# Substitutions in a minibinder against a bacterial cupin

The target was a bacterial cupin.

Target sequence: MDRIEKTAAGYQYWFVDKMLADGKTLKLSVVKPHAATHAPHAHPEDEFFFVLEGRIEFYLNGERKVVGPNASLYCPPNIEHGLRNVGETEAKYLVVKKYEKK

Starting binder sequence: MIKEIIKYLKLFIRRIVDGGKNDFVFRSREQLVRFLEILKDILLELAKKDPSFAKELKELLKFLEKNKKKNPNAEIFYEFLVEVYKEVKSR

All structures and binding effects described here came from computational prediction rather than measurement.

## D23E and F24R

The binder's loop substitutions D23E and F24R left predicted affinity about the same. Phe24 had packed against target Lys65, Ser72 and Leu73, with a backbone hydrogen bond to Ser72, whereas Arg24 only grazed Ser72. Position 23 stayed peripheral, and binder Val25 moved against target Ser72, perhaps compensating for the lost ring. The starting design remained the reference, the best design so far.

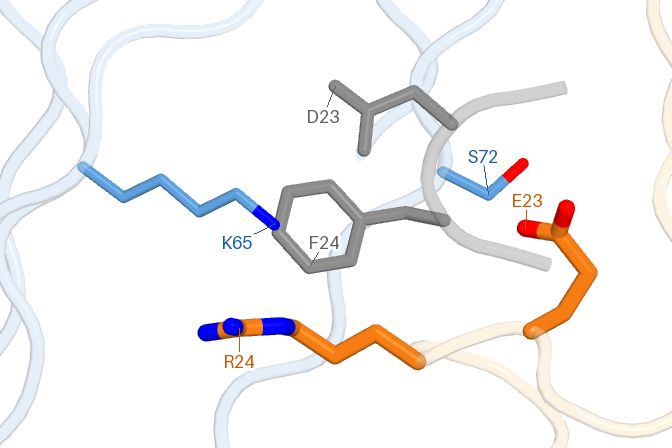
F24R and D23E near target Lys65 and Ser72, with the old binder overlaid on the new pose, old side chains in gray, new ones in orange and target residues in blue. Throughout, dashed lines are the polar contacts of just the one model drawn; a bond that most other predictions lack is treated as absent in the text.

## F24W and L46D

Combining F24W in the loop with L46D in helix 2 was predicted to be very damaging. The mutant had no reliable placement on the target, so its contacts could not be read. Leu46 had rested on target Val16, where a carboxylate would probably be costly to bury, but the bulky tryptophan might also have interfered. Neither was kept.

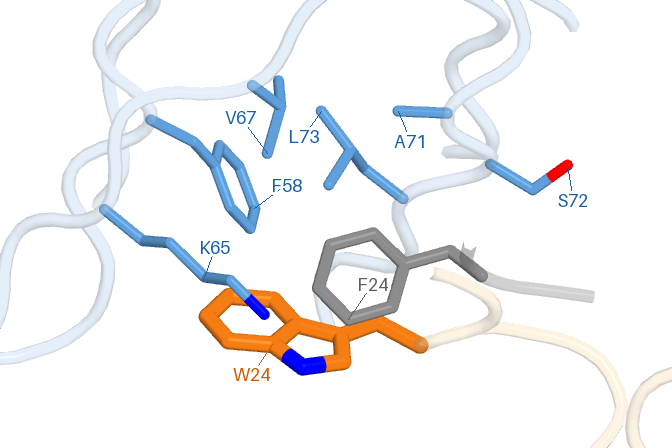
F24W laid onto the earlier pose, near target Phe58, Lys65, Ser72 and Leu73.

## E4Y, Y8F and D23E

With E4Y and Y8F in helix 1 and D23E in the loop, the binder was predicted to bind more tightly. Glu4 had made no consistent contact, but Tyr4 lay against target Leu28, Leu52 and Lys92 and hydrogen-bonded to that lysine. Position 8 kept target Leu94 and traded Leu52 for Phe50, while Glu23 only brushed target Lys65. Better aromatic coverage of these hydrophobic strands was a plausible cause, though no substitution was isolated. This mutant became the reference.

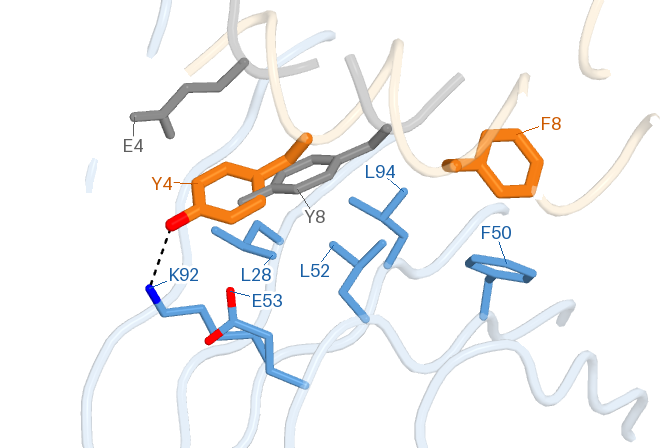
E4Y and Y8F among target Leu28, Phe50, Leu52, Lys92 and Leu94.

## R15A and N22D

R15A in helix 1 and N22D in the loop were predicted to be tolerated, with little change in affinity. Arg15 had packed on target Asn70 and hydrogen-bonded to its backbone, which alanine could not do. Position 22 had no regular partner before or after, while binder Phe26 gained contact with target Ser72. The arginine's contacts therefore seemed dispensable, but the reference was unchanged.

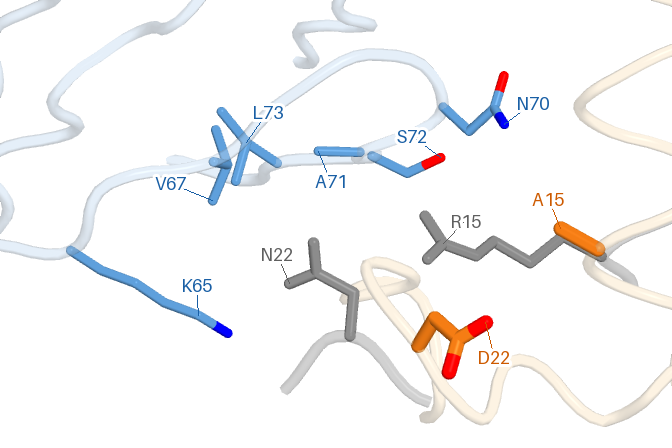
R15A and N22D near target Lys65, Asn70, Ser72 and Leu73.

## F24R and E45V

Predicted affinity was higher with F24R in the loop and E45V in helix 2. Arg24 gave up the phenylalanine's contact with target Leu73, but binder Val25 gained a backbone hydrogen bond to target Ser72, and binder Phe26 packed on that serine. Val45 met target Val16 and Leu20, as glutamate had. A resettled loop or a nonpolar side chain on that aliphatic patch could have contributed. Both substitutions entered the reference.

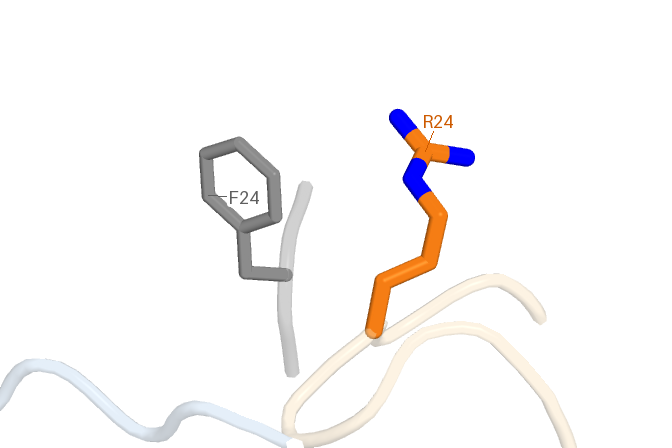
F24R, with the old binder overlaid on the new pose and no target residue close enough to be drawn.

## V45A and L46A

The mutant carrying V45A and L46A in helix 2 was predicted to bind more weakly. Ala45 kept target Val16 but lost Leu20, and Ala46 scarcely reached Val16, on which leucine had packed. Methyl groups were probably too short to cover this patch. Binder Met1 and Ile5 also lost packing on target Tyr13 and Phe15, respectively. The reference stood.

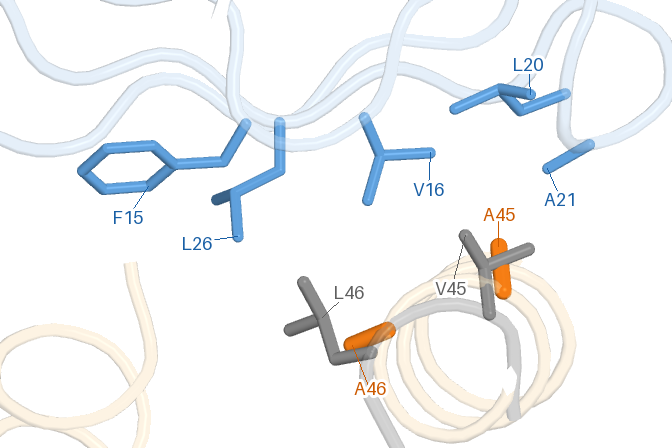
V45A and L46A beside target Phe15, Val16 and Leu20.

## F8L and I38L

F8L in helix 1, together with I38L in helix 2, was expected to hurt badly. Leu8 still met target Phe50 and Leu94, and Leu38 added target Phe48 and Lys97 to isoleucine's partners, Lys24, Val96 and Lys98. However, binder Tyr4 lost its packing on target Leu28 and Lys92, and binder Lys7 slipped off target Leu52. Helix 1 apparently sat less well, and the pair was dropped.

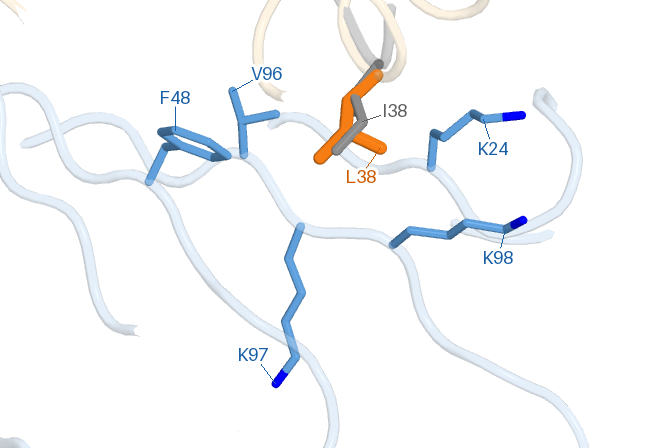
I38L among target Lys24, Phe48, Val96, Lys97 and Lys98.

## F8I and I38M

At the same positions, F8I and I38M gave a far lower predicted affinity. Ile8 reached target Leu52 as well as Phe50 and Leu94, and Met38 spread onto target Phe48 and Lys97. Again, binder Tyr4 and Lys7 lost packing. Touching more residues was no guarantee of a better fit, although either substitution could have been responsible. Neither was carried forward.

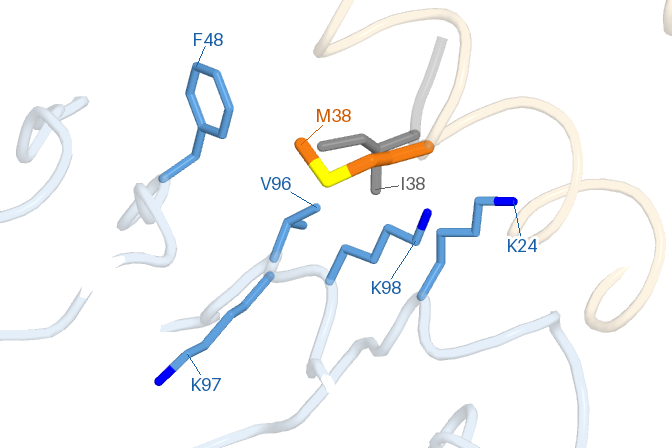
I38M among target Lys24, Phe48, Val96, Lys97 and Lys98.

## F8I and L11M

When F8I was paired with L11M, also in helix 1, the binder was predicted to bind much more weakly. Ile8 exchanged target Phe50 and Leu94 for Leu52, and Met11 kept target Asn70 but lost leucine's contact with Phe50. Binder Tyr4 lost the same packing as before, now with position 38 untouched. This pointed to removal of the Phe8 ring as the shared problem. The reference was retained.

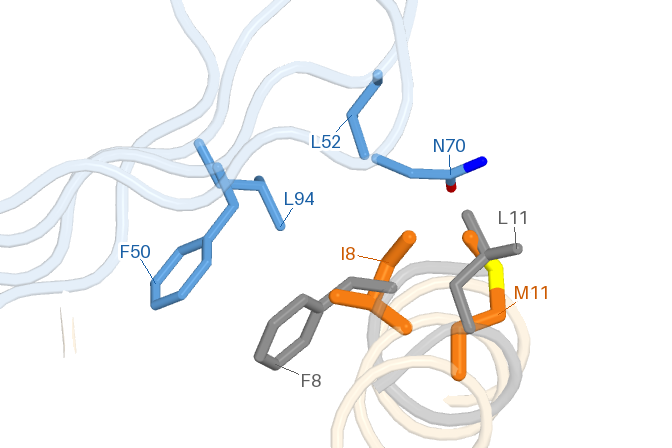
F8I and L11M near target Phe50, Leu52, Asn70 and Leu94.

## F26T, F35K and I38V

F26T in the loop, with F35K and I38V in helix 2, was predicted to be severely damaging. Phe26 had covered target Phe48, Ser72 and Leu73, while threonine made no lasting contact. Lys35 kept target Phe48 and hydrogen-bonded to Ser72 but lost Val96, and Val38 lost target Lys98. Stripping aromatic rings from around target Phe48 and putting a charge there probably outweighed the new bond. The mutant was discarded.

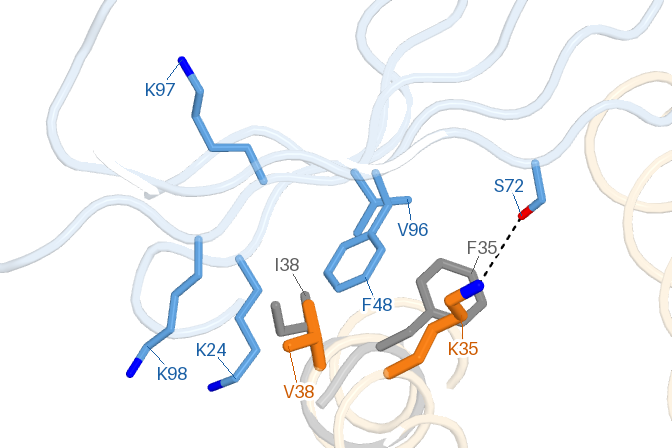
F35K and I38V near target Lys24, Phe48, Ser72, Val96 and Lys98.

## I5A and K49R

Predicted affinity fell with I5A in helix 1 and K49R in helix 2. Ile5 had packed on target Phe15 and Leu26, whereas alanine only skimmed Leu26. Arg49 preserved lysine's salt bridge to target Asp2 and its hydrogen bond to the backbone of target Phe15. The lost hydrophobic bulk at position 5 was thus the likelier cause. Neither substitution was adopted.

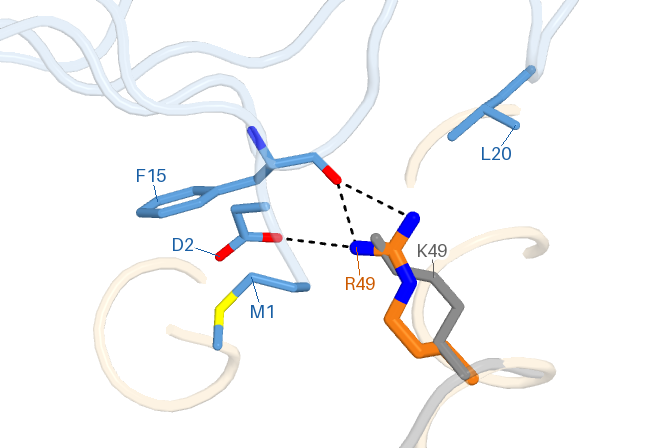
K49R near target Asp2, Phe15 and Leu20.

## R15K and I38T

R15K in helix 1 and I38T in helix 2 made little difference to predicted binding. Lys15 reproduced arginine's hydrogen bonds to target Ser72 and the Asn70 backbone. Thr38 kept target Lys24 but lost Val96 and Lys98, while binder Phe8 and Phe12 gained packing on target Phe48. Position 38 apparently did not need a large hydrophobic side chain. The reference stayed the same.

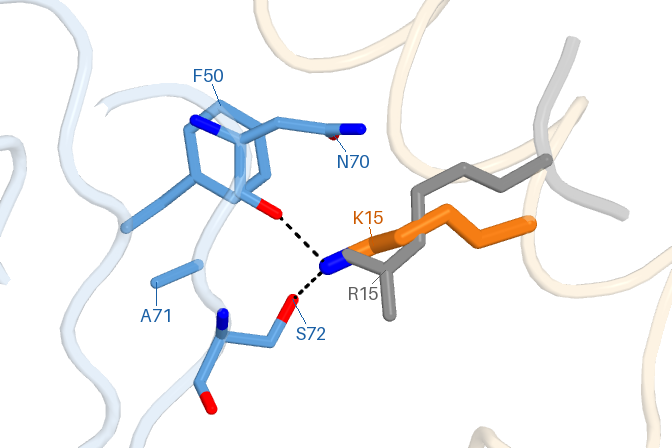
R15K beside target Phe50, Asn70 and Ser72.

## M1Y, I5F and Q31M

M1Y at the N-terminus, I5F in helix 1 and Q31M in helix 2 were together predicted to be neutral. Tyr1 added target Ile4, Tyr11 and Leu28 to methionine's partners, Tyr13 and Phe15. Phe5 kept target Phe15 and Leu26, and Met31 touched target Phe48 as well as Tyr74. Binder Lys7 lost packing on target Leu52 and the Val25 backbone hydrogen bond disappeared, possibly offsetting these gains. None was kept.

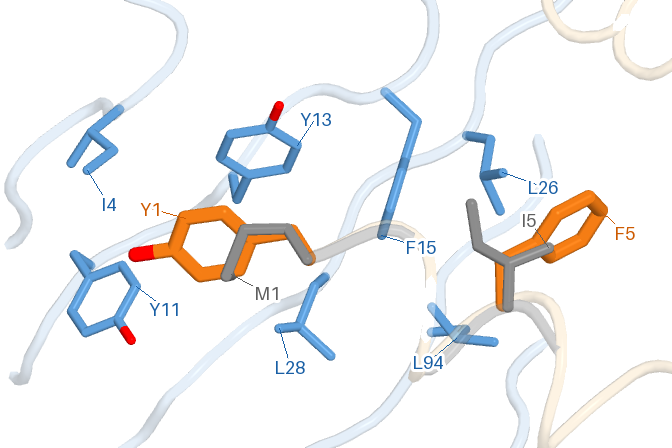
M1Y and I5F near target Tyr11, Tyr13, Phe15, Leu26 and Leu28.

## I5V, F8H and I38A

The mutant with I5V and F8H in helix 1 and I38A in helix 2 was predicted to bind far more weakly. Val5 lost target Leu26, and Ala38 retained only target Lys24. His8 left target Phe50 and Leu94 and hardly reached Leu52, suggesting that a smaller, polar ring could not stand in for phenylalanine. With packing reduced at every substituted site, the cause could not be narrowed down. The reference held.

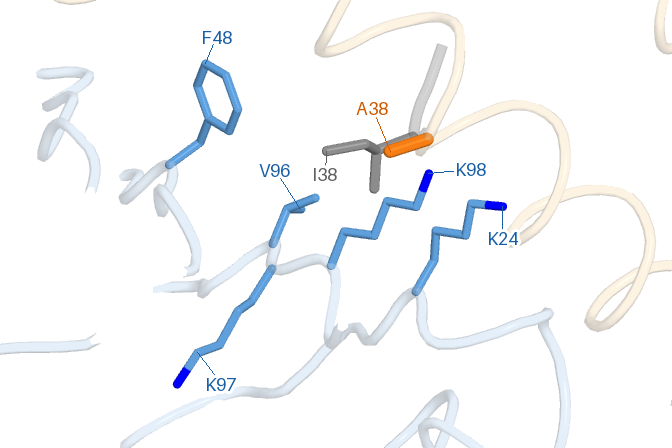
I38A near target Lys24, Val96 and Lys98.

## R15K and V45E

Predicted affinity hardly moved with R15K in helix 1 and the reversion V45E in helix 2. Lys15 kept only the hydrogen bond to the target's Asn70 backbone. Glu45 packed on target Val16 and Leu20 just as valine had, presumably through its methylene groups. This cautioned against crediting valine alone for the earlier gain. The reference kept Arg15 and Val45.

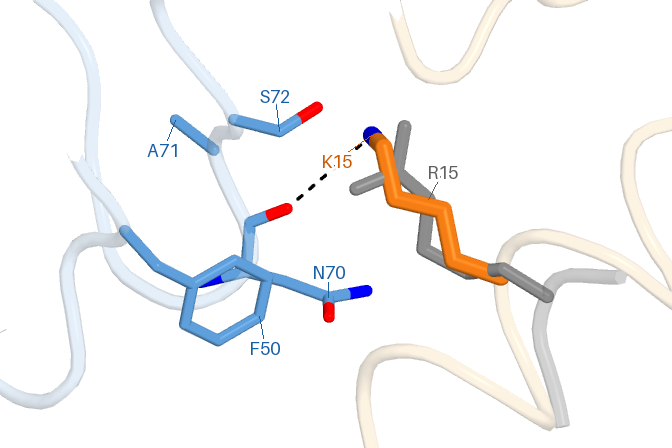
R15K near target Asn70, Ala71 and Ser72.

## K7R and I38N

K7R in helix 1 and I38N in helix 2 were predicted to be advantageous. Arg7 kept lysine's packing on target Leu52 and the hydrogen bond to its backbone, but exchanged a salt bridge with target Glu53 for a hydrogen bond to Asn70. Binder Tyr4 now hydrogen-bonded to target Glu53 and Lys92, and binder Met1 reached target Leu28. Asn38 left target Val96 but stayed against Lys24 and Lys98, charged neighbors that might suit a polar amide. The effects could not be separated, and both substitutions joined the reference.

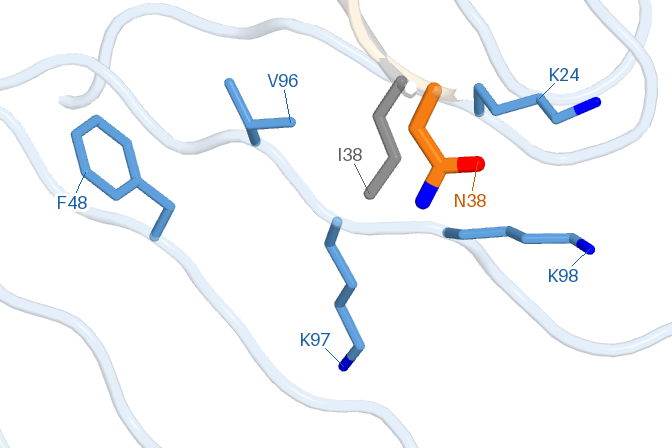
I38N near target Lys24, Val96 and Lys98.

## R7I, L11Y and K49R

R7I and L11Y in helix 1, with K49R in helix 2, were predicted to leave binding roughly unchanged. Ile7 lost arginine's hydrogen bonds and only grazed target Leu52. Tyr11 kept target Phe50 and Asn70, and Arg49 again maintained lysine's interactions. The contacts did not explain why losing Arg7 cost so little, and the reference was not replaced.

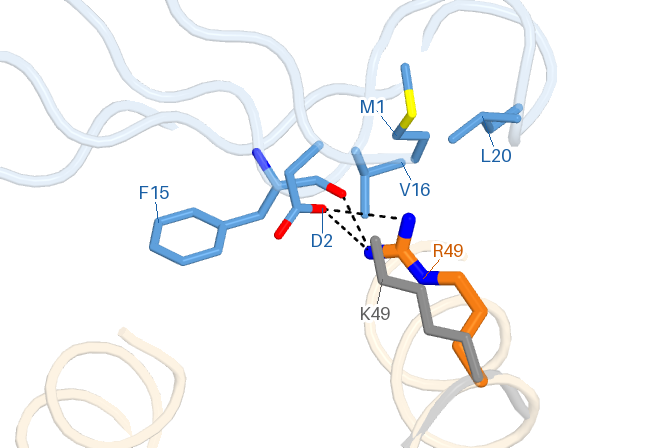
K49R beside target Asp2, Phe15 and Val16.

## N22G and R27E

The loop substitutions N22G and R27E lowered predicted affinity sharply. Position 22 had no stable contact in either form, and Glu27 lost arginine's packing on target Pro76. In helix 1, Tyr4 and Arg7 lost hydrogen bonds to target Glu53 and Asn70, respectively, although Arg7 gained a salt bridge to Glu53. These changes seemed small for so large an effect, so glycine's flexibility or the charge reversal may have unsettled the loop. Both were rejected.

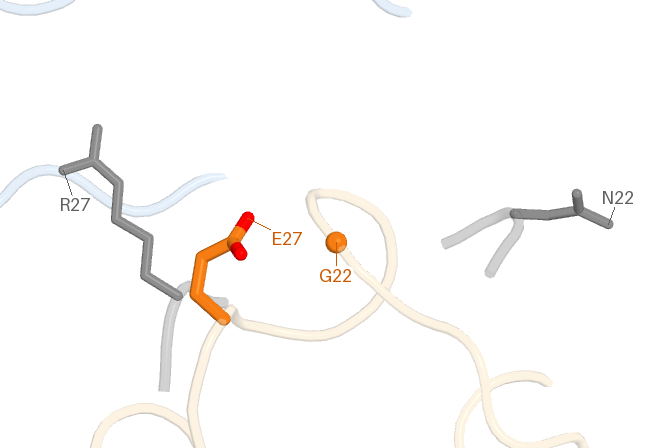
N22G and R27E, with the old binder overlaid on the new pose and no target residue near enough to be drawn.

## F12Y and R15K

F12Y and R15K, both in helix 1, were expected to hurt binding. Tyr12 extended from target Phe48 to Phe50 and Ser72, while Lys15 kept arginine's hydrogen bonds. Binder Tyr4 and Arg7 shifted as in the previous mutant. Because R15K had appeared in neutral mutants, the likelier cause was the tyrosine hydroxyl crowding a largely nonpolar site. The reference stayed in place.

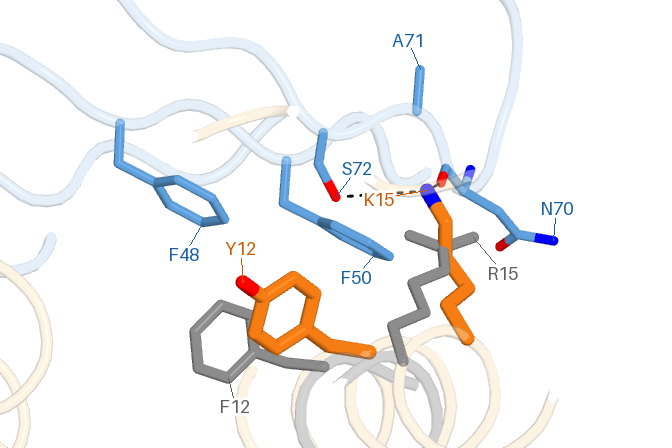
F12Y and R15K near target Phe48, Phe50, Asn70 and Ser72.

## The resulting design

The best design overall carried E4Y, K7R, Y8F, D23E, F24R, I38N and E45V. It was predicted to bind much more tightly than the starting design, with a confidently modelled interface.

Final binder sequence: MIKYIIRFLKLFIRRIVDGGKNERVFRSREQLVRFLENLKDILLVLAKKDPSFAKELKELLKFLEKNKKKNPNAEIFYEFLVEVYKEVKSR

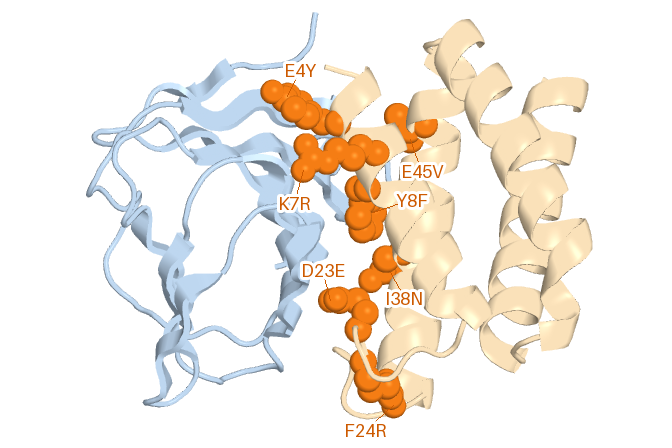
The final complex, with the target in pale blue, the binder in pale orange and side chains that differ from the start as orange spheres.

## What this target wants from a binder

The predictions favored aromatic and aliphatic coverage of the target's hydrophobic strands. In binder helix 1, this meant tyrosine at position 4 against target Leu28, Leu52 and Lys92, and isoleucine or phenylalanine at position 5 against target Phe15 and Leu26. The most consistent preference was for phenylalanine at position 8, over target Phe50 and Leu94: every mutant with leucine, isoleucine or histidine there had far lower predicted affinity. Binder Phe12, Phe26 and Phe35 surrounded target Phe48. In helix 2, Ile42, Leu46 and a side chain longer than alanine at position 45 covered the patch around target Val16.

Polar residues suited the edges: binder Arg7 near the target's Leu52 backbone, Asn38 between target Lys24 and Lys98, Asp41 paired with target Lys24, and lysine or arginine at position 49 paired with target Asp2. Binder positions 7 and 15 appeared forgiving, and position 24 did not need its ring.

The predictions argued against shrinking the binder's hydrophobic contact residues, placing charges at positions 35 or 46, adding a hydroxyl at position 12, and combining N22G with R27E. Since substitutions were always tested in groups, each of these preferences remained an inference.